# Editing a nanobody against a Spiroplasma YtpR family tRNA-binding protein

Target sequence: MGCSLLFGVQSFPFNINQQPQFIVGKILERKKHPNSDKLNICQVDIGLSTEQIICGADNCDIGQLVVVARVGAIMPSCLKIVPSELRGIISNGMLCSERELGLPITIIGKKIMLLSKQQYHLGNSFWKEYYNGQN

Starting nanobody (VHH) sequence: QVQLVQSGGGLVQAGGSLRLSCAASVRLGSRYFMGWYRQAPGKQRELVADISAGGIANYADSGKGRFTISRDNAKNTVYLQMNRLKPEDTAVYYCHAERVGNYGEEAWGQGTQVTVSS

A model of the two together, with the target as the first chain:
């Protein structure tokens, strides 16, 4: 079973219910990483819990709605998200860019995808809300 | 510590084709995008295409439909097949590898000149 069967856009109706590990989150706190000029330590509300997630994007600002790949998620790149240590600090997930989600790229650079509060709701499945917003 | 070694490039007539290759010094696995950027004289470096280990490719509009990126994970190598080349494609092409997750870990190849004559 290949990775594309889990994340394939061509199998959208089947795969959307099998991607519950992509959650709409909200950045509650952001601190500079003590051991990196490029990384931030974010505390991210995912509805039922808060997760610490390291992010090096330019736009990971407090209050933003973001796409969280939780531990156990399988990215379109086939990367499995596991707890990881980044320069001495644990990251329990990943904040996703359009590129990492396999979506059309609308913003160039080191940017994560930011979500509109009119379409997306904290703690909900990102993929379900993304496809519900498509006409 | 990741070193990217490019090959290919050169001079070609408009309408022609070239294939660029780039090999990584170490196994990159699924944690890295690999891809190609280009820079024409006086212009900013721009993305041409990238590809994940799972085969998900993204293309800039300038080469969409003419360029094909592919990746051989066993050889740690990425390829760019460029067809129907135009003089506007003339640039230095740079191989790029970037760790997934916006962690700032990236590497660049040495650059390969592609010149398309009319």

The target was a YtpR family tRNA-binding protein, possibly a single domain of it, from an unclassified Spiroplasma. The site spanned helical Arg99 and Glu100, strand residues including Cys78, Leu79 and Leu86, and loops carrying Leu39, Gly56, Ala57, Pro76, Ser77, Met94, Ile105, Lys110 and Lys111. Numbering is sequential along each chain and follows no antibody scheme.

All structures and binding outcomes here were computed, and none was measured experimentally. Each round edited the best design so far, called the incumbent, and was judged against it. Edited residues always belong to the nanobody.

## Round 1

With alanine in place of Arg99 and glutamate in place of Asn102, both in CDR3, predicted binding was weaker. The nanobody's Arg99 had only grazed target Leu86, while Asn102 had lain against target Gly56 and Ala57, with a backbone hydrogen bond to Gly56. The variant could not be placed reliably, so neither edit could be singled out. The starting design remained the incumbent.

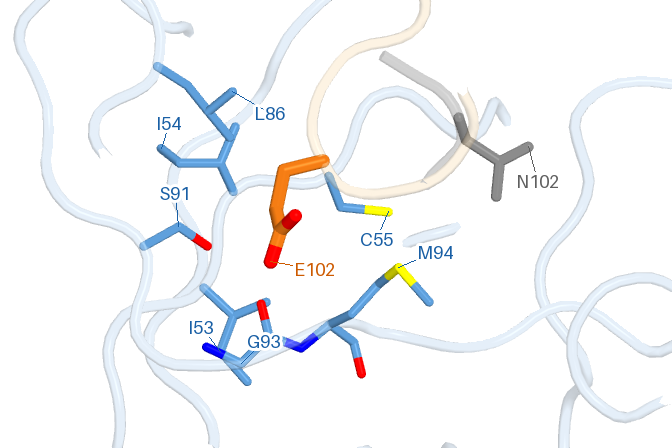
Glutamate in place of Asn102, laid onto the earlier pose near target Ile54, Cys55 and Met94, with the old side chain gray, the new one orange and target residues blue. These views use one predicted model apiece and draw its polar contacts as dashes; only those that persist from model to model count as bonds in the text.

## Round 2

Isoleucine in place of Val100, in CDR3, was predicted to be advantageous and was carried forward. Valine had touched target Leu79, Met94 and Glu100; isoleucine kept Met94 and Glu100 but left Leu79. Its extra carbon may have filled this partly hydrophobic spot better, though the contacts alone did not explain the gain.

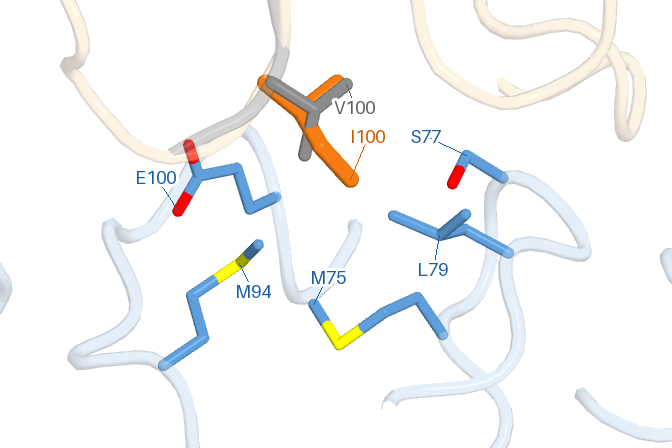
Isoleucine in place of Val100, with target Leu79, Met94 and Glu100.

## Round 3

Methionine in place of Ile100, together with isoleucine in place of Asn102, was computed to be favorable, and both entered the incumbent. Met100 stayed against target Glu100 and exchanged Met94 for Ser77. Ile102 preserved the backbone bond and packing of asparagine and also reached target Lys110 and Lys111, whose long aliphatic stems can accommodate a nonpolar neighbor. In CDR2, Gly54 regained a backbone hydrogen bond to target Ser77 seen in the starting design. The broader packing at 102 was a plausible cause, but this round did not separate the edits.

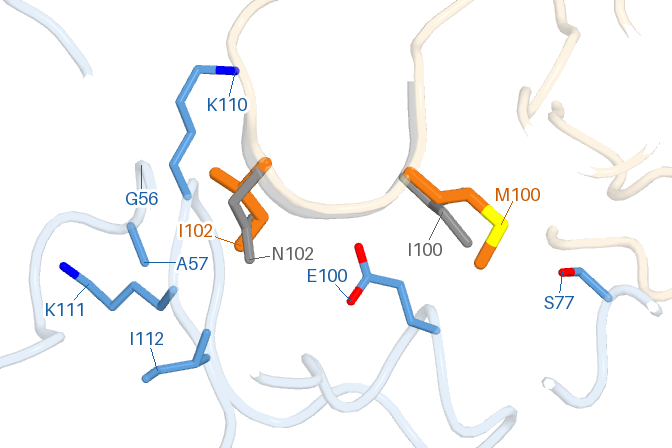
Methionine in place of Ile100 and isoleucine in place of Asn102, with target Gly56, Ala57, Ser77, Glu100, Lys110 and Lys111.

## Round 4

Lysine in place of Ser30 in CDR1 and alanine in place of Gly54 in CDR2 were together expected to enhance affinity, and the pair was kept. Lys30 rested on target Cys78 and Leu79, as serine had in the previous incumbent. Ala54 lay against target Ser77 without glycine's backbone bond. Either the longer lysine stem or the added methyl group might have buried more surface.

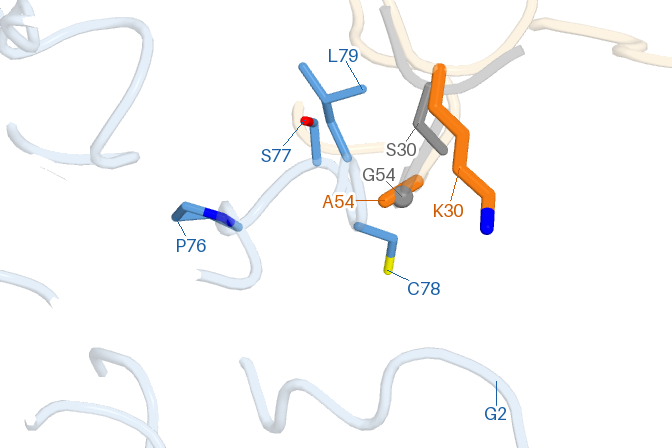
Lysine in place of Ser30 and alanine in place of Gly54, with target Ser77, Cys78 and Leu79.

## Round 5

Leucine in place of Asp50 in CDR2, combined with arginine in place of Gly101 in CDR3, was predicted to be severely damaging. Asp50 had formed a salt bridge with target Arg99, and the backbone of Gly101 had hydrogen-bonded to target Glu100. No dependable pose emerged. Leucine could not supply the charge, and arginine may have been too large for glycine's position. The incumbent stood.

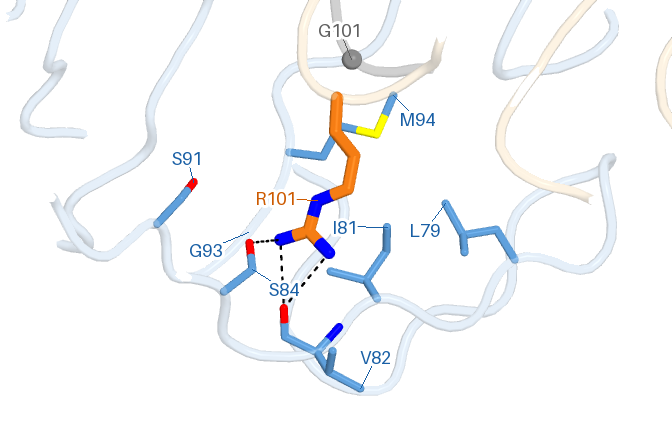
Arginine in place of Gly101, with target Leu79, Ile81 and Met94.

## Round 6

Predicted binding was much weaker with serine in place of Gly101 and threonine in place of Tyr103, so neither was kept. Ser101 retained the backbone bond to target Glu100 and also touched Met94. Where the tyrosine ring had covered target Leu39 and Leu86, the short threonine only brushed Lys38 and Leu39. New salt bridges from nanobody Glu98 and Glu106 to target Lys110 did not compensate. The lost aromatic packing may have mattered, but so may the serine.

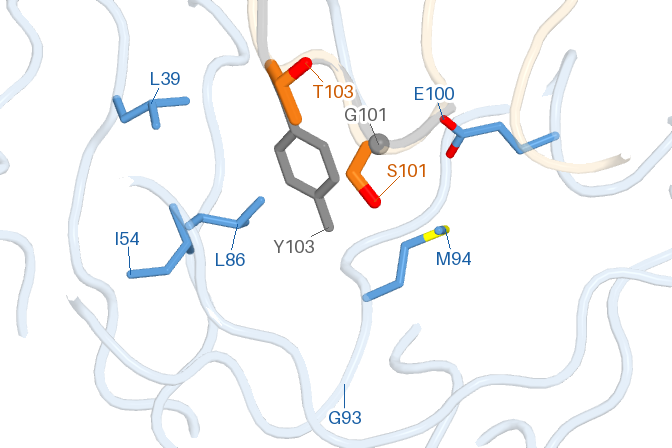
Serine in place of Gly101 and threonine in place of Tyr103, with target Leu39, Leu86, Met94 and Glu100.

## Round 7

Tyrosine in place of Ala53 in CDR2, with isoleucine in place of Met100, was predicted to be tolerated, making no clear difference. Ala53 had lacked a steady target contact, and tyrosine only skimmed target Ser77 and Cys78. Met100 had been touching target Ser77, Leu79 and Glu100; isoleucine traded Ser77 for Met94. Nanobody Glu98 gained a salt bridge to target Lys110. Position 100 appeared to accept either hydrophobic residue, unless the edits offset each other. The incumbent was retained.

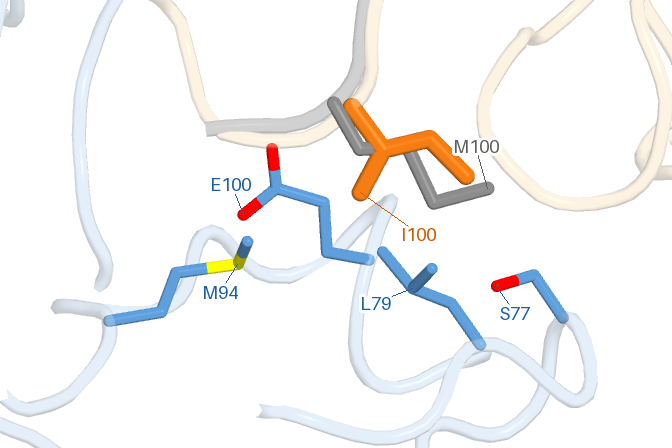
Isoleucine in place of Met100, with target Ser77, Leu79, Met94 and Glu100.

## Round 8

Aspartate in place of Ser52 in CDR2, again with isoleucine in place of Met100, was computed to be highly unfavorable, and the pair was dropped. Ile100 sat as in round 7, and Asp52 touched target Ser77 as serine had. However, nanobody Glu98 switched its salt bridge from target Arg99 to Lys110, and Tyr103 lost target Leu39. Nanobody Ile56 and Asn58 picked up contacts with target Arg99. Given round 7, suspicion fell on aspartate, whose charge may have been costly to bury, though it was not tested alone.

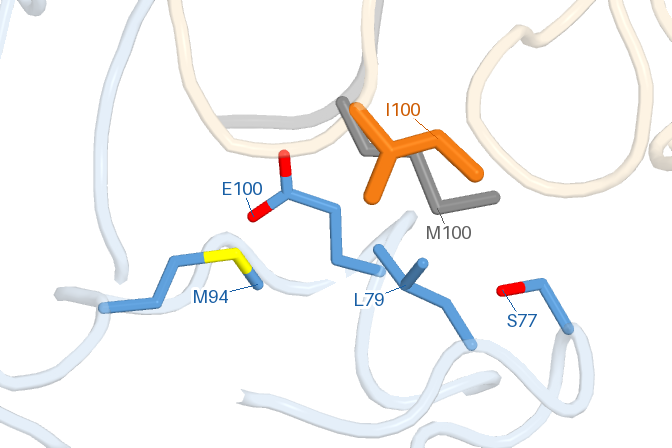
Isoleucine in place of Met100, shown beside target Ser77, Leu79, Met94 and Glu100.

## Round 9

On its own, serine in place of Gly101 was expected to hurt badly and was not adopted. Serine kept the backbone bond to target Glu100 and added a side-chain bond, but the pose shifted. Ile102 lost its backbone bond to target Gly56 and its packing against Gly56 and Ala57. New contacts from Lys30 to target Ser77 and from Met100 to target Met94 did not make up for this. The loop probably needed glycine's small size or backbone freedom, and serine could have accounted for round 6 as well.

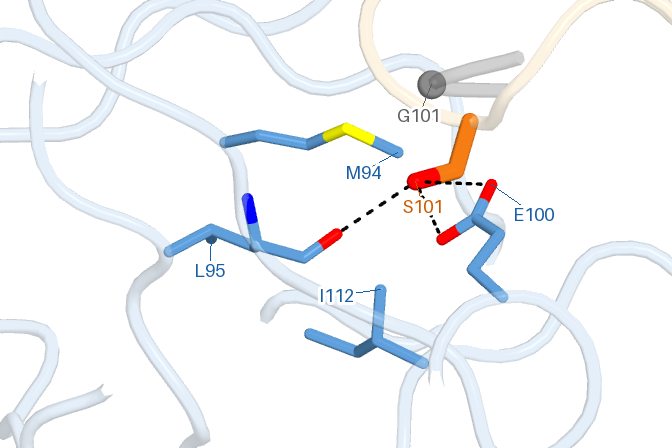
Serine in place of Gly101, with target Met94, Leu95, Glu100 and Ile112.

## Round 10

Alanine in place of Asn58 in CDR2 and glutamate in place of Gly104 in CDR3 were expected to reduce affinity sharply, leaving the incumbent unchanged. Position 58 still touched target Ile105. Gly104 had scarcely reached target Lys38, whereas glutamate lay against Lys38 and Leu39, hydrogen-bonded to Ser36 and paired with Arg87. The pose moved, and Ile102 left target Gly56 and Ala57 while picking up Leu86. As in round 9, new polar contacts seemed to come at the cost of the loop's seating, although the alanine may have contributed.

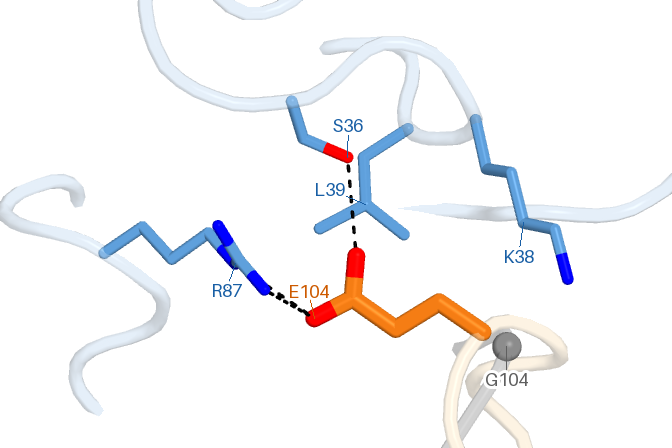
Glutamate in place of Gly104, with target Ser36, Lys38, Leu39 and Arg87.

## Round 11

Arginine in place of Asp50 was predicted to be very damaging and was discarded. The edit put a positive charge where aspartate had paired with target Arg99, and the variant had no reliable pose. Loss of the salt bridge, shared with round 5, was a likely cause, perhaps worsened here by repulsion.

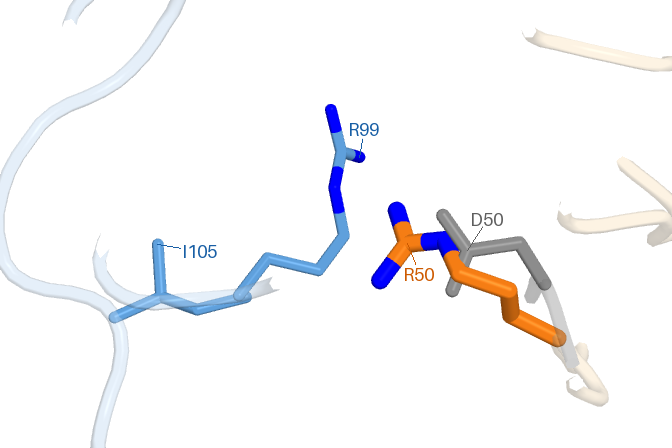
Arginine in place of Asp50, with target Arg99 and Ile105.

## Round 12

With phenylalanine in place of Ala54, predicted binding was far weaker, so alanine stayed. Alanine had rested on target Ser77, but the ring lay on Cys78 and Leu79, and the pose shifted. Lys30 lost target Cys78, Ile56 lost target Pro76, and Ile102 lost target Lys111. Although Phe33, Ser52 and Ile56 made new contacts with target Ser77, the ring appeared too bulky to fit without displacing its neighbors.

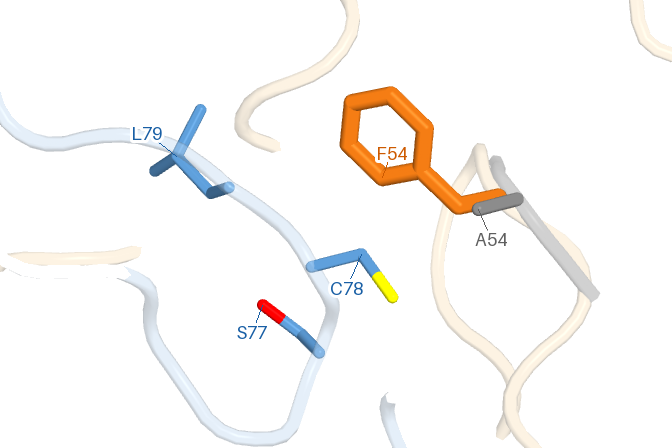
Phenylalanine in place of Ala54, with the old binder laid onto the new pose beside target Ser77, Cys78 and Leu79.

## Round 13

Serine in place of Ile102 was computed to be unfavorable, and isoleucine was retained. Serine held the backbone bond to target Gly56 and the packing against Gly56 and Ala57, but fell short of Lys110 and Lys111. Its contacts thus matched those of the original asparagine, supporting the inference that isoleucine's nonpolar reach had helped in round 3.

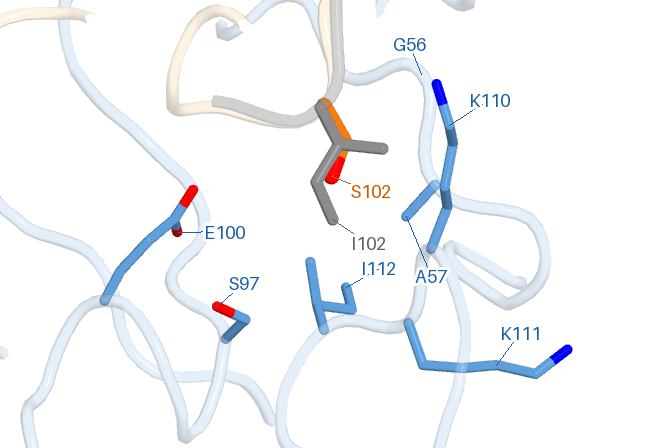
Serine in place of Ile102, with target Gly56, Ala57, Lys110 and Lys111.

## Round 14

Tyrosine in place of Ala54, paired with isoleucine in place of Tyr103, was expected to hurt greatly, and the incumbent stood. Ala54 had touched target Ser77, and Tyr103 had covered target Leu39 and Leu86. The variant's placement was too uncertain to yield contacts. Round 12 suggested that a ring at 54 could be enough to cause the loss, leaving the effect of isoleucine unresolved.

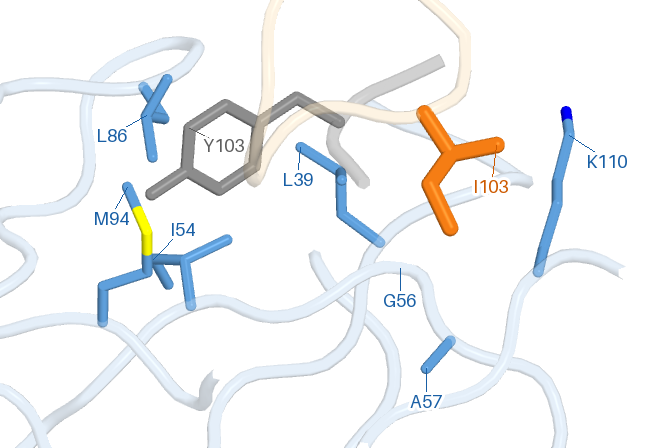
Isoleucine in place of Tyr103, laid onto the earlier pose near target Leu39, Leu86 and Met94.

## Round 15

Leucine in place of Arg31, in CDR1, was expected to reduce affinity substantially and was not kept. Arginine had made only glancing contact with target Leu79, and leucine packed against it more fully. Elsewhere, Ile102 lost target Lys111, and nanobody Glu106 gained a salt bridge to target Lys110. These modest changes did not explain so large a decline.

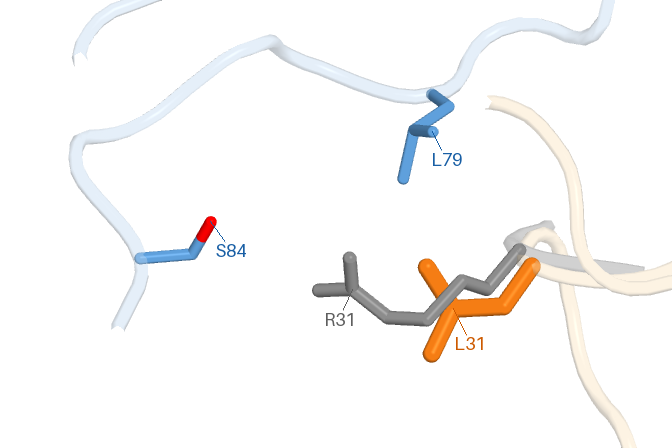
Leucine in place of Arg31, with target Leu79 and Ser84.

## Round 16

Isoleucine in place of Phe33, in CDR1, was computed to be strongly unfavorable and was rejected. Phenylalanine had lain against target Arg99 and Glu100, and without it no trustworthy pose was found. A flat aromatic face can cover such long side chains and interact with arginine's charge, which branched isoleucine probably could not reproduce.

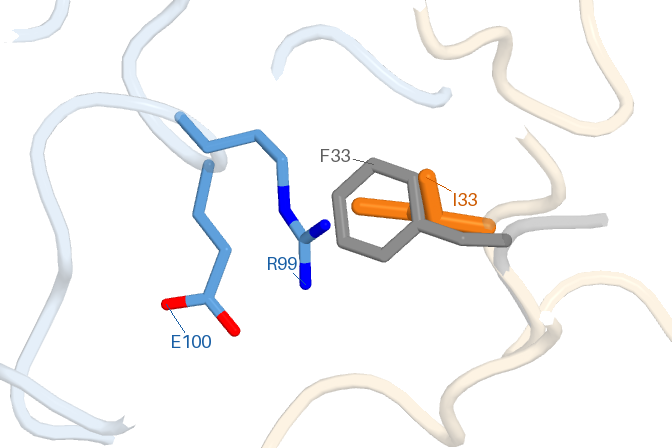
Isoleucine in place of Phe33, with target Arg99 and Glu100.

## The final design

The best design was the round 4 incumbent, which differed from the start at Lys30, Ala54, Met100 and Ile102. Its predicted binding was much stronger than that of the starting nanobody, and its modelled interface carried moderate confidence.

Final sequence: QVQLVQSGGGLVQAGGSLRLSCAASVRLGKRYFMGWYRQAPGKQRELVADISAAGIANYADSGKGRFTISRDNAKNTVYLQMNRLKPEDTAVYYCHAERMGIYGEEAWGQGTQVTVSS

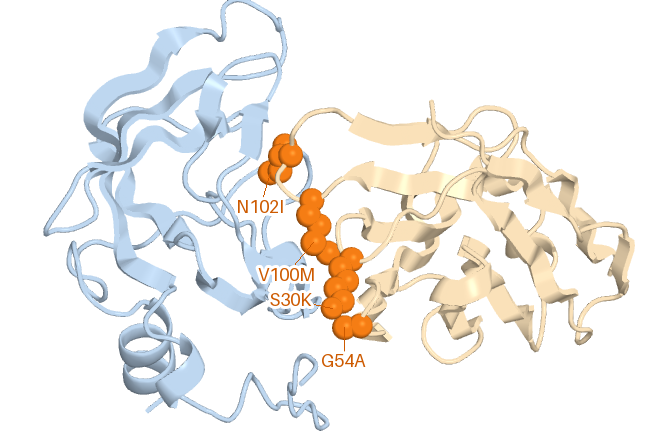
The whole final complex, with the target pale blue, the nanobody pale orange and side chains that differ from the start as orange spheres.

## What the target wants from a binder

Around target Arg99 and Glu100, the predictions favored an aromatic ring at nanobody position 33 and acidic partners for the arginine at 50 and 98, although 98 was never edited.

In CDR3, they favored methionine or isoleucine at 100, glycine at 101, and a hydrophobic residue at 102 that reached target Lys110 and Lys111 while its backbone bonded to Gly56. Tyr103, over target Leu39 and Leu86, and Gly104 looked worth keeping, though both were changed only alongside other edits.

Along target Pro76 to Leu79, the predictions favored a small residue at 54, with alanine there and lysine at 30 supported as a pair. They also favored keeping Arg31 and probably an uncharged serine at 52.

The changes to avoid, by these predictions, were a positive charge at 50, a ring at 54, a side chain at 101, and new polar contacts that came with pulling residue 102 away from target Gly56 and Ala57.